# Fitting a two-helix minibinder to a MarR family regulator

The surface this binder covers is mostly helical: a strip of hydrophobic side chains, edged by charged residues and a loop. It belongs to a MarR family transcriptional regulator from Actinomycetes.

Target sequence: MPRQSSGDSAREIEELVAATDALYFAMRRGRTSPAGTQAGMSRSQLELLAPLLDQESMSVSRLAGTAGVAVPTATRALKQLEERGIVARTRSSSDDRLVLVGLTSGGRARVIKAQSAFRARQQEVFEELSVADRRAMTDSLTRLAALINDNMDARA

Starting binder, 66 residues: DEDDDEESEEELDKFLDIAEKFFDFALDVILKLLKKGNKKAARKQAKKLIKAIDQIEKQYKALAAQ

Binder helix 1 lies against the target's Y24, M27 and R31 and continues toward V125. Helix 2 follows the target from E128 to N151. Every structure and every change in binding here is computed, with nothing measured. Each variant is built on, and compared with, the best design so far, called the template. Mutated positions always belong to the binder.

## What comes of E to K at position 9, D to S at 24 and E to Q at 57?

The variant is predicted to impair binding. E9 and E57 give up salt bridges to the target's R155 and R143, while S24 keeps the hydrogen bond to target Y24. Removing acids opposite arginines is a plausible cause, though the mutations cannot be separated.

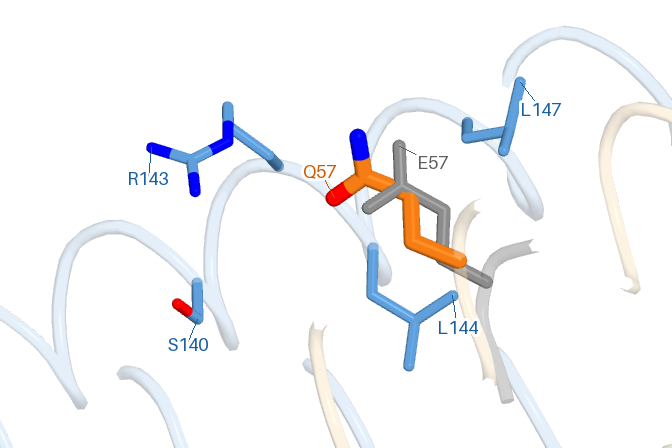
E to Q at position 57 beside target S140, R143, L144 and L147, with the old side chain gray, the new one orange and the target's residues blue. In every panel, a dashed line is a polar contact in that particular model; the description keeps to bonds found in a majority of the models.

## How do L to Q at position 16, D to M at 28 and L to E at 34 fare?

They come out far behind in the prediction, with no reliable placement on the target. In the template, L16 rests on target M27 and I148, L34 on V125 and E128, and D28 pairs with R121. Making both leucines polar probably costs hydrophobic contact, and E34 could repel E128.

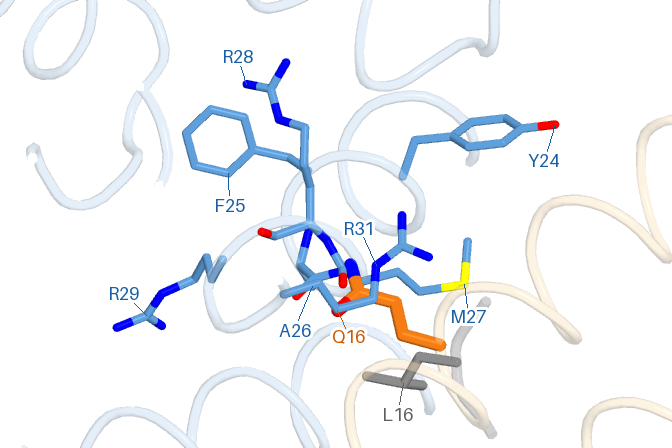
L to Q at position 16, overlaid on the template's pose near target Y24, M27 and R31.

## What about D to N at position 17, I to A at 53 and A to M at 64?

Affinity is expected to fall sharply, and the binder's position becomes uncertain. The template's I53 sits against target S140, L141 and L144, where alanine might leave a hollow. N17 also lacks the charge that pairs with target R31, while position 64 only grazes N151 in the template.

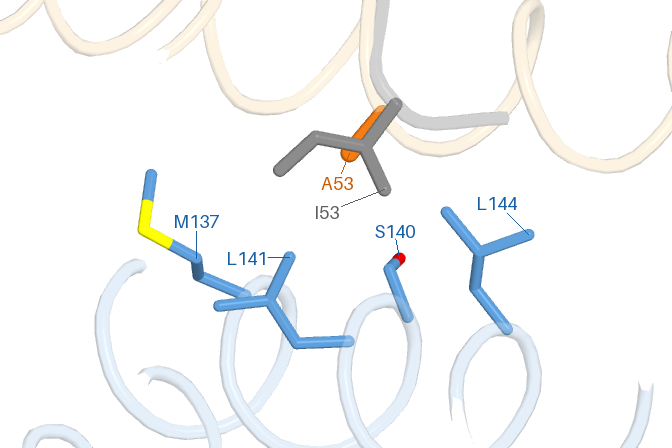
I to A at position 53, with target M137, S140, L141 and L144.

## What follows from L to T at position 12, L to P at 31 and L to I at 49?

This variant is predicted to impair binding severely and has no convincing docked arrangement. In the template, L12 is peripheral, L49 contacts target M137, and L31 lies across R121, E124 and V125. Proline disrupts helical hydrogen bonding, making P31 the leading suspect, though it is not tested alone.

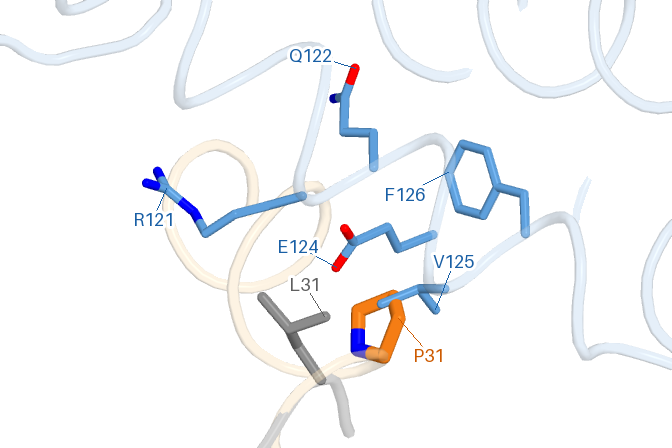
L to P at position 31, superimposed on the template's pose beside target R121, E124 and V125.

## Does E to D at position 20 matter?

Predicted binding is essentially unchanged. The shorter acid still touches target Y24 and M27 and forms the salt bridge with R31, so either length seems to serve. The template keeps E20.

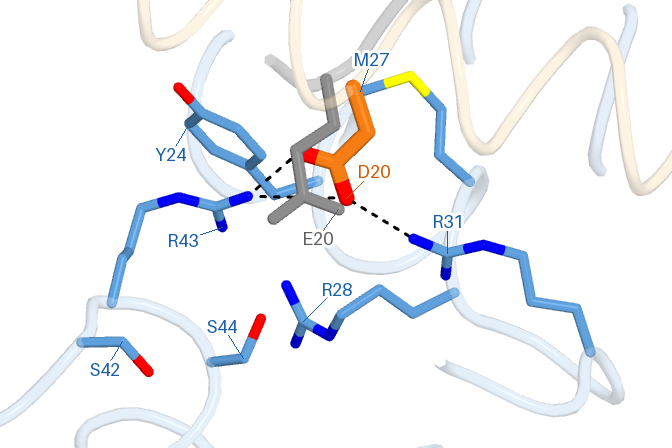
E to D at position 20, among target Y24, M27, R31 and S44.

## What does I to Y at position 50 do?

It comes out level in the prediction. Tyrosine retains isoleucine's contacts with target D133, A136 and M137 and adds hydrogen bonds to D133 and, through its backbone, S140. However, binder K47 loses its salt bridge to D133, perhaps cancelling the gain. I50 stays.

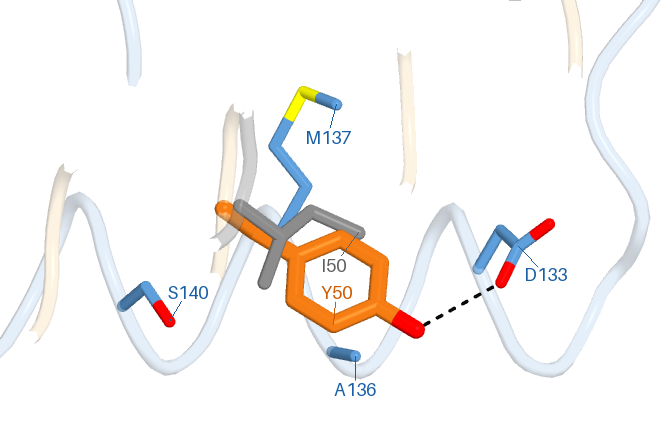
I to Y at position 50, with target D133, A136, M137 and S140.

## Where do S to D at position 8, D to Y at 13 and D to E at 28 lead?

No clear change in affinity is expected. Position 8 has no lasting target contact either way, and E28 preserves the salt bridge to target R121. Y13 spreads from R31 onto G30 and M152, while binder E9 loses packing against R155. The starting design remains the template.

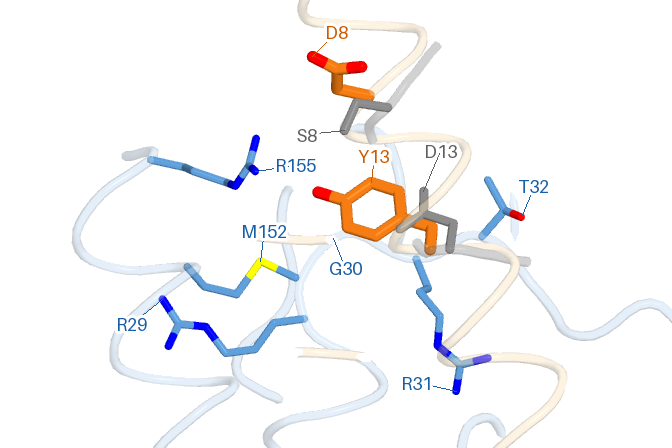
D to Y at position 13 and S to D at position 8, near target G30, R31, M152 and R155.

## What is the effect of L to F at position 16?

This mutation is expected to enhance affinity, and the variant becomes the template. Phenylalanine keeps leucine's contacts with target M27 and I148, extends to G30 and R31, and hydrogen-bonds to R31 through its backbone. The larger ring probably fills this space more completely.

Its neighbors adjust too: binder D13 gains hydrogen bonds to target T32, and E9 leaves R155 for T32. Farther along, L31 loses contact with V125.

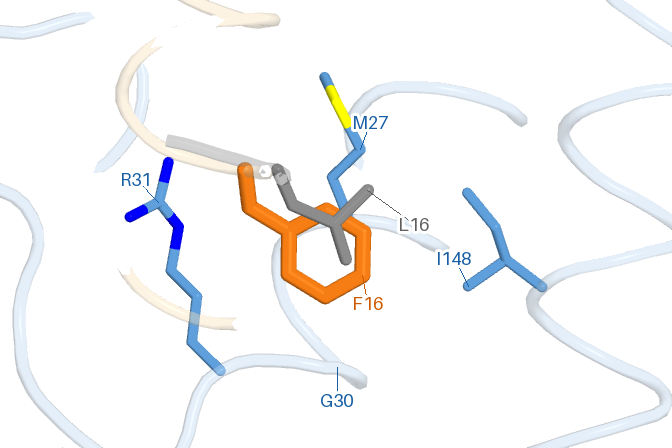
L to F at position 16, between target M27, G30, R31 and I148.

## How do E to D at position 9, D to E at 17 and E to G at 20 compare?

They come out behind in the prediction. The template's E20 packs against target Y24 and M27, pairs with R31 and hydrogen-bonds to S44, and glycine gives up nearly all of this. E17 loses aspartate's links to R31 and the G36 backbone, while D9 still touches T32. The weakened polar network around R31 is a likely explanation.

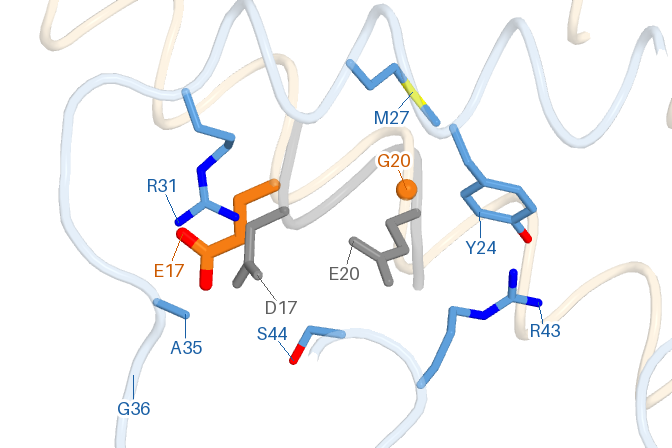
E to G at position 20 and D to E at position 17, with target Y24, M27, R31, G36 and S44.

## What happens with A to I at position 64?

The prediction is about even. Isoleucine settles against target N151, which alanine only brushes, while binder D13 loses packing against R31. Extra contact at this edge seems to add little, and the template is unchanged.

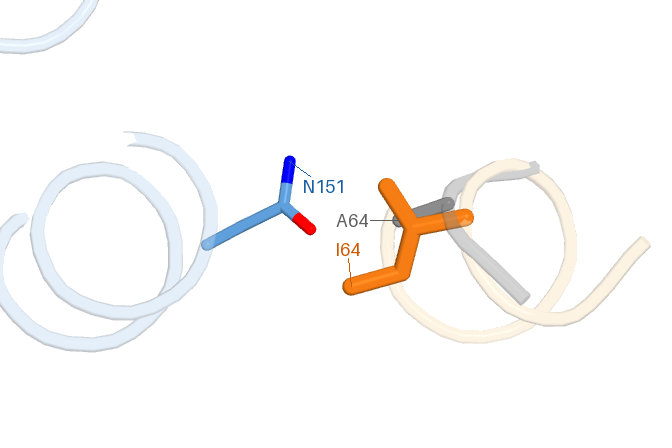
A to I at position 64, beside target N151.

## What about D to N at position 13, F to M at 16 and Y to E at 60?

A large reduction in affinity is predicted, with no dependable model of the complex. The mutations alter D13's grip on the target loop at T32 and S33, remove the F16 ring, and put a charge where Y60 covers target L147 and I148. Any of these could contribute.

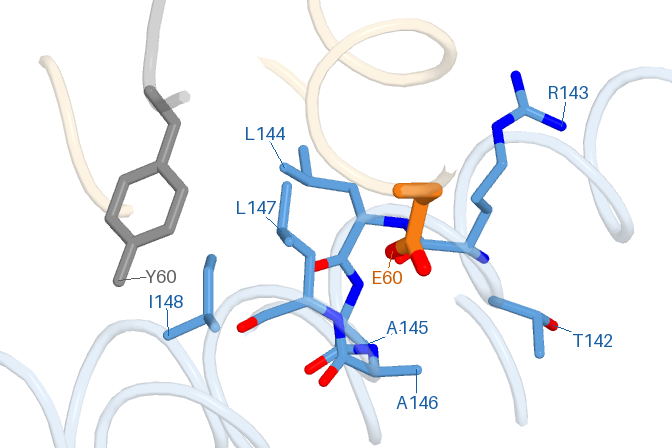
Y to E at position 60, overlaid on the template's pose near target L144, L147 and I148.

## Does D to N at position 54 shift the prediction?

Affinity is expected to stay much the same. Asparagine keeps the hydrogen bond to target S140 and replaces the salt bridge to R143 with a hydrogen bond. A neutral polar group appears sufficient, though the template retains D54.

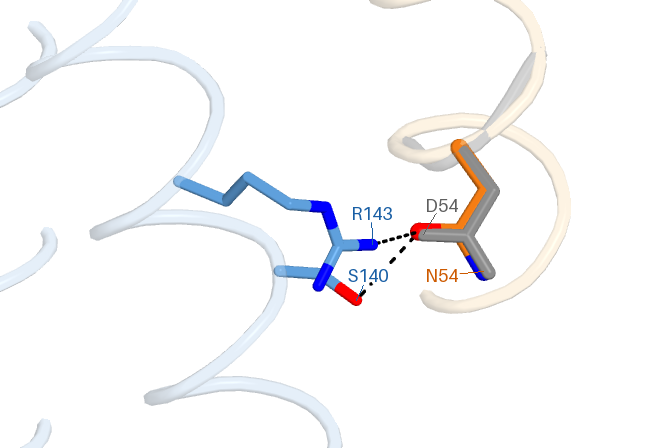
D to N at position 54, facing target S140 and R143.

## How does Y to H at position 60 fare?

It is predicted to impair binding heavily, leaving no well-defined pose. Tyrosine lies against target L147, I148 and N151 and hydrogen-bonds to N151. Histidine is smaller and more polar, and probably cannot cover that patch as well. This also fits the earlier result with glutamate here.

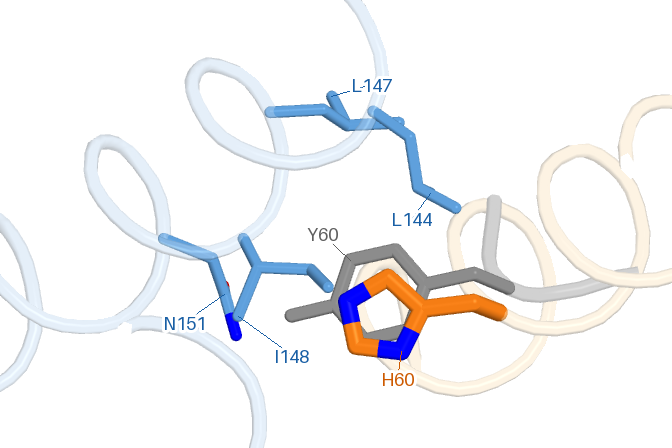
Y to H at position 60, placed on the template's pose beside target L144, L147, I148 and N151.

## What does E to Q at position 9 change?

The variant ties with the template in the prediction and is not carried forward. Glutamine stays against target T32 and adds a hydrogen bond to the G30 backbone. With no salt bridge to R155 in this template, the charge seems dispensable.

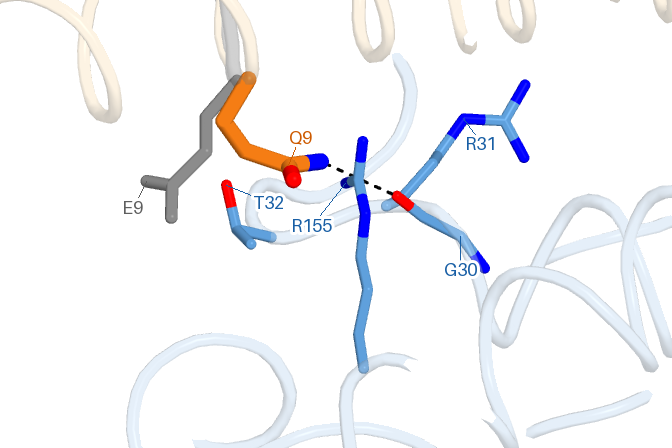
E to Q at position 9, near target G30, R31, T32 and R155.

## What comes of F to K at position 25, L to Y at 31 and A to I at 64?

Together they are predicted to improve binding, and all three enter the template. Y31 contacts target R121 and E124, as leucine does, and I64 meets N151. Position 25 makes no steady target contact, and binder K35 loses its salt bridge to E124.

Since I64 alone is neutral in the prediction, the gain may come from Y31, K25 or the combination. The contacts do not explain it.

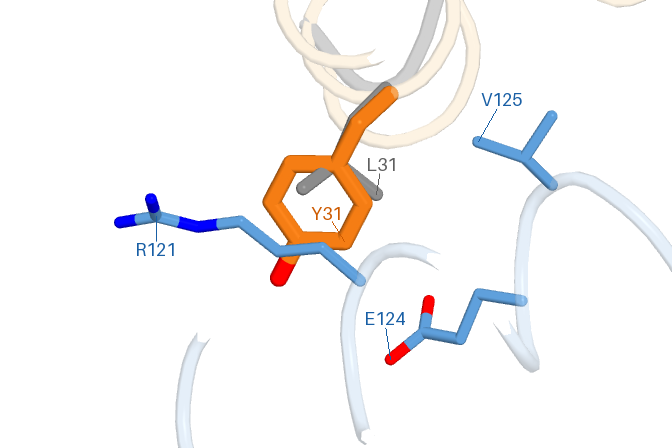
L to Y at position 31, with target R121, E124 and V125.

## Where do E to L at position 20, L to S at 34 and E to D at 57 lead?

These mutations are expected to reduce affinity. L20 keeps contact with target Y24 and M27 but cannot pair with R31 or hydrogen-bond to S44. S34 loses target V125, while D57 preserves the salt bridge to R143. Positions 20 and 34 are the likelier causes, and a new salt bridge from binder D13 to R31 apparently does not compensate.

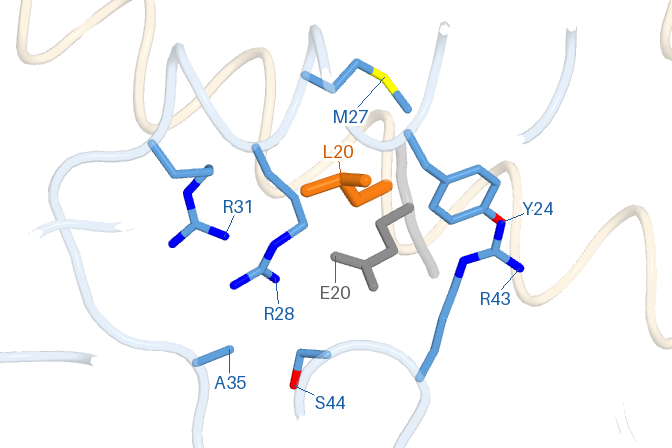
E to L at position 20, among target Y24, M27, R31 and S44.

## What follows from D to L at position 13, D to E at 24 and K to E at 39?

The variant comes out far behind in the prediction. L13 touches target R31 but forfeits the hydrogen bonds to T32 and S33. E39 turns a salt bridge with target E128 into a meeting of like charges. These losses probably outweigh E24's new salt bridge to target R43.

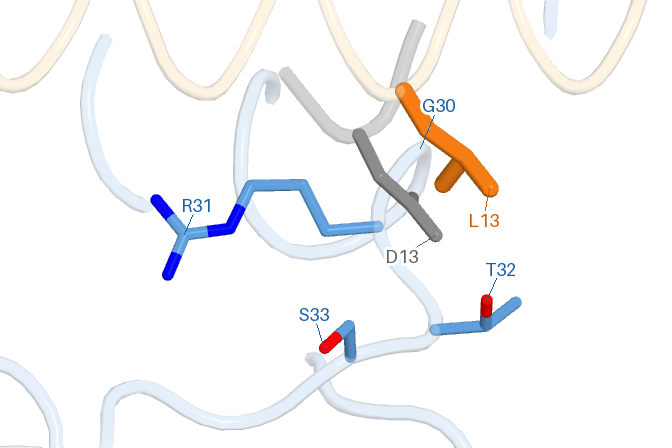
D to L at position 13, beside target G30, R31, T32 and S33.

## The final design

The best design carries L to F at position 16, F to K at 25, L to Y at 31 and A to I at 64. It comes out ahead of the start in the prediction, with a confidently modelled interface.

Final sequence: DEDDDEESEEELDKFFDIAEKFFDKALDVIYKLLKKGNKKAARKQAKKLIKAIDQIEKQYKALIAQ

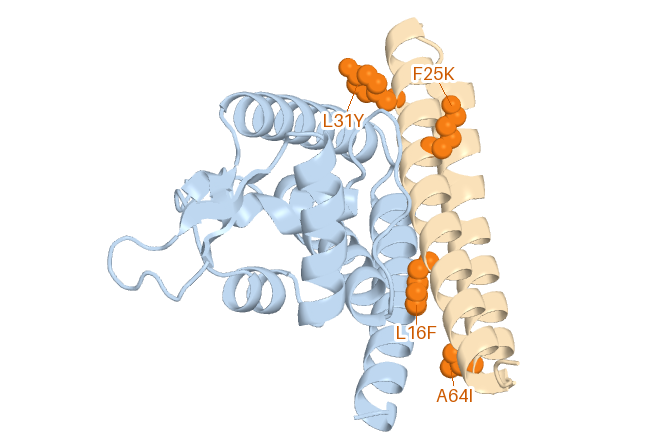
The final complex, with the target pale blue, the binder pale orange and side chains that differ from the start as orange spheres.

## What this target wants

The predictions favor aromatic side chains at two binder positions: phenylalanine at 16, against target M27 and I148, and tyrosine at 60, over L147 and I148. Each is supported by a single mutation. Between them and along the helices, F23, I30, L34, L49, I50, I53 and I56 supply hydrophobic contact, though several are never varied. Tyrosine is accommodated at 31 and 50.

Around that core, the predictions favor polar partners: an acid at 20 for target R31, aspartate at 13 and 17 for the neighboring loop, an acid at 57 for R143, and lysine at 39 for E128. Most of this evidence comes from combined mutations. Positions 9, 54 and 64 tolerate the substitutions tried singly.

The predictions argue most directly against histidine at 60. More tentatively, they disfavor small or polar replacements at 16, 34 and 53, proline within a helix, loss of the acid at 20, and a negative charge facing target E128.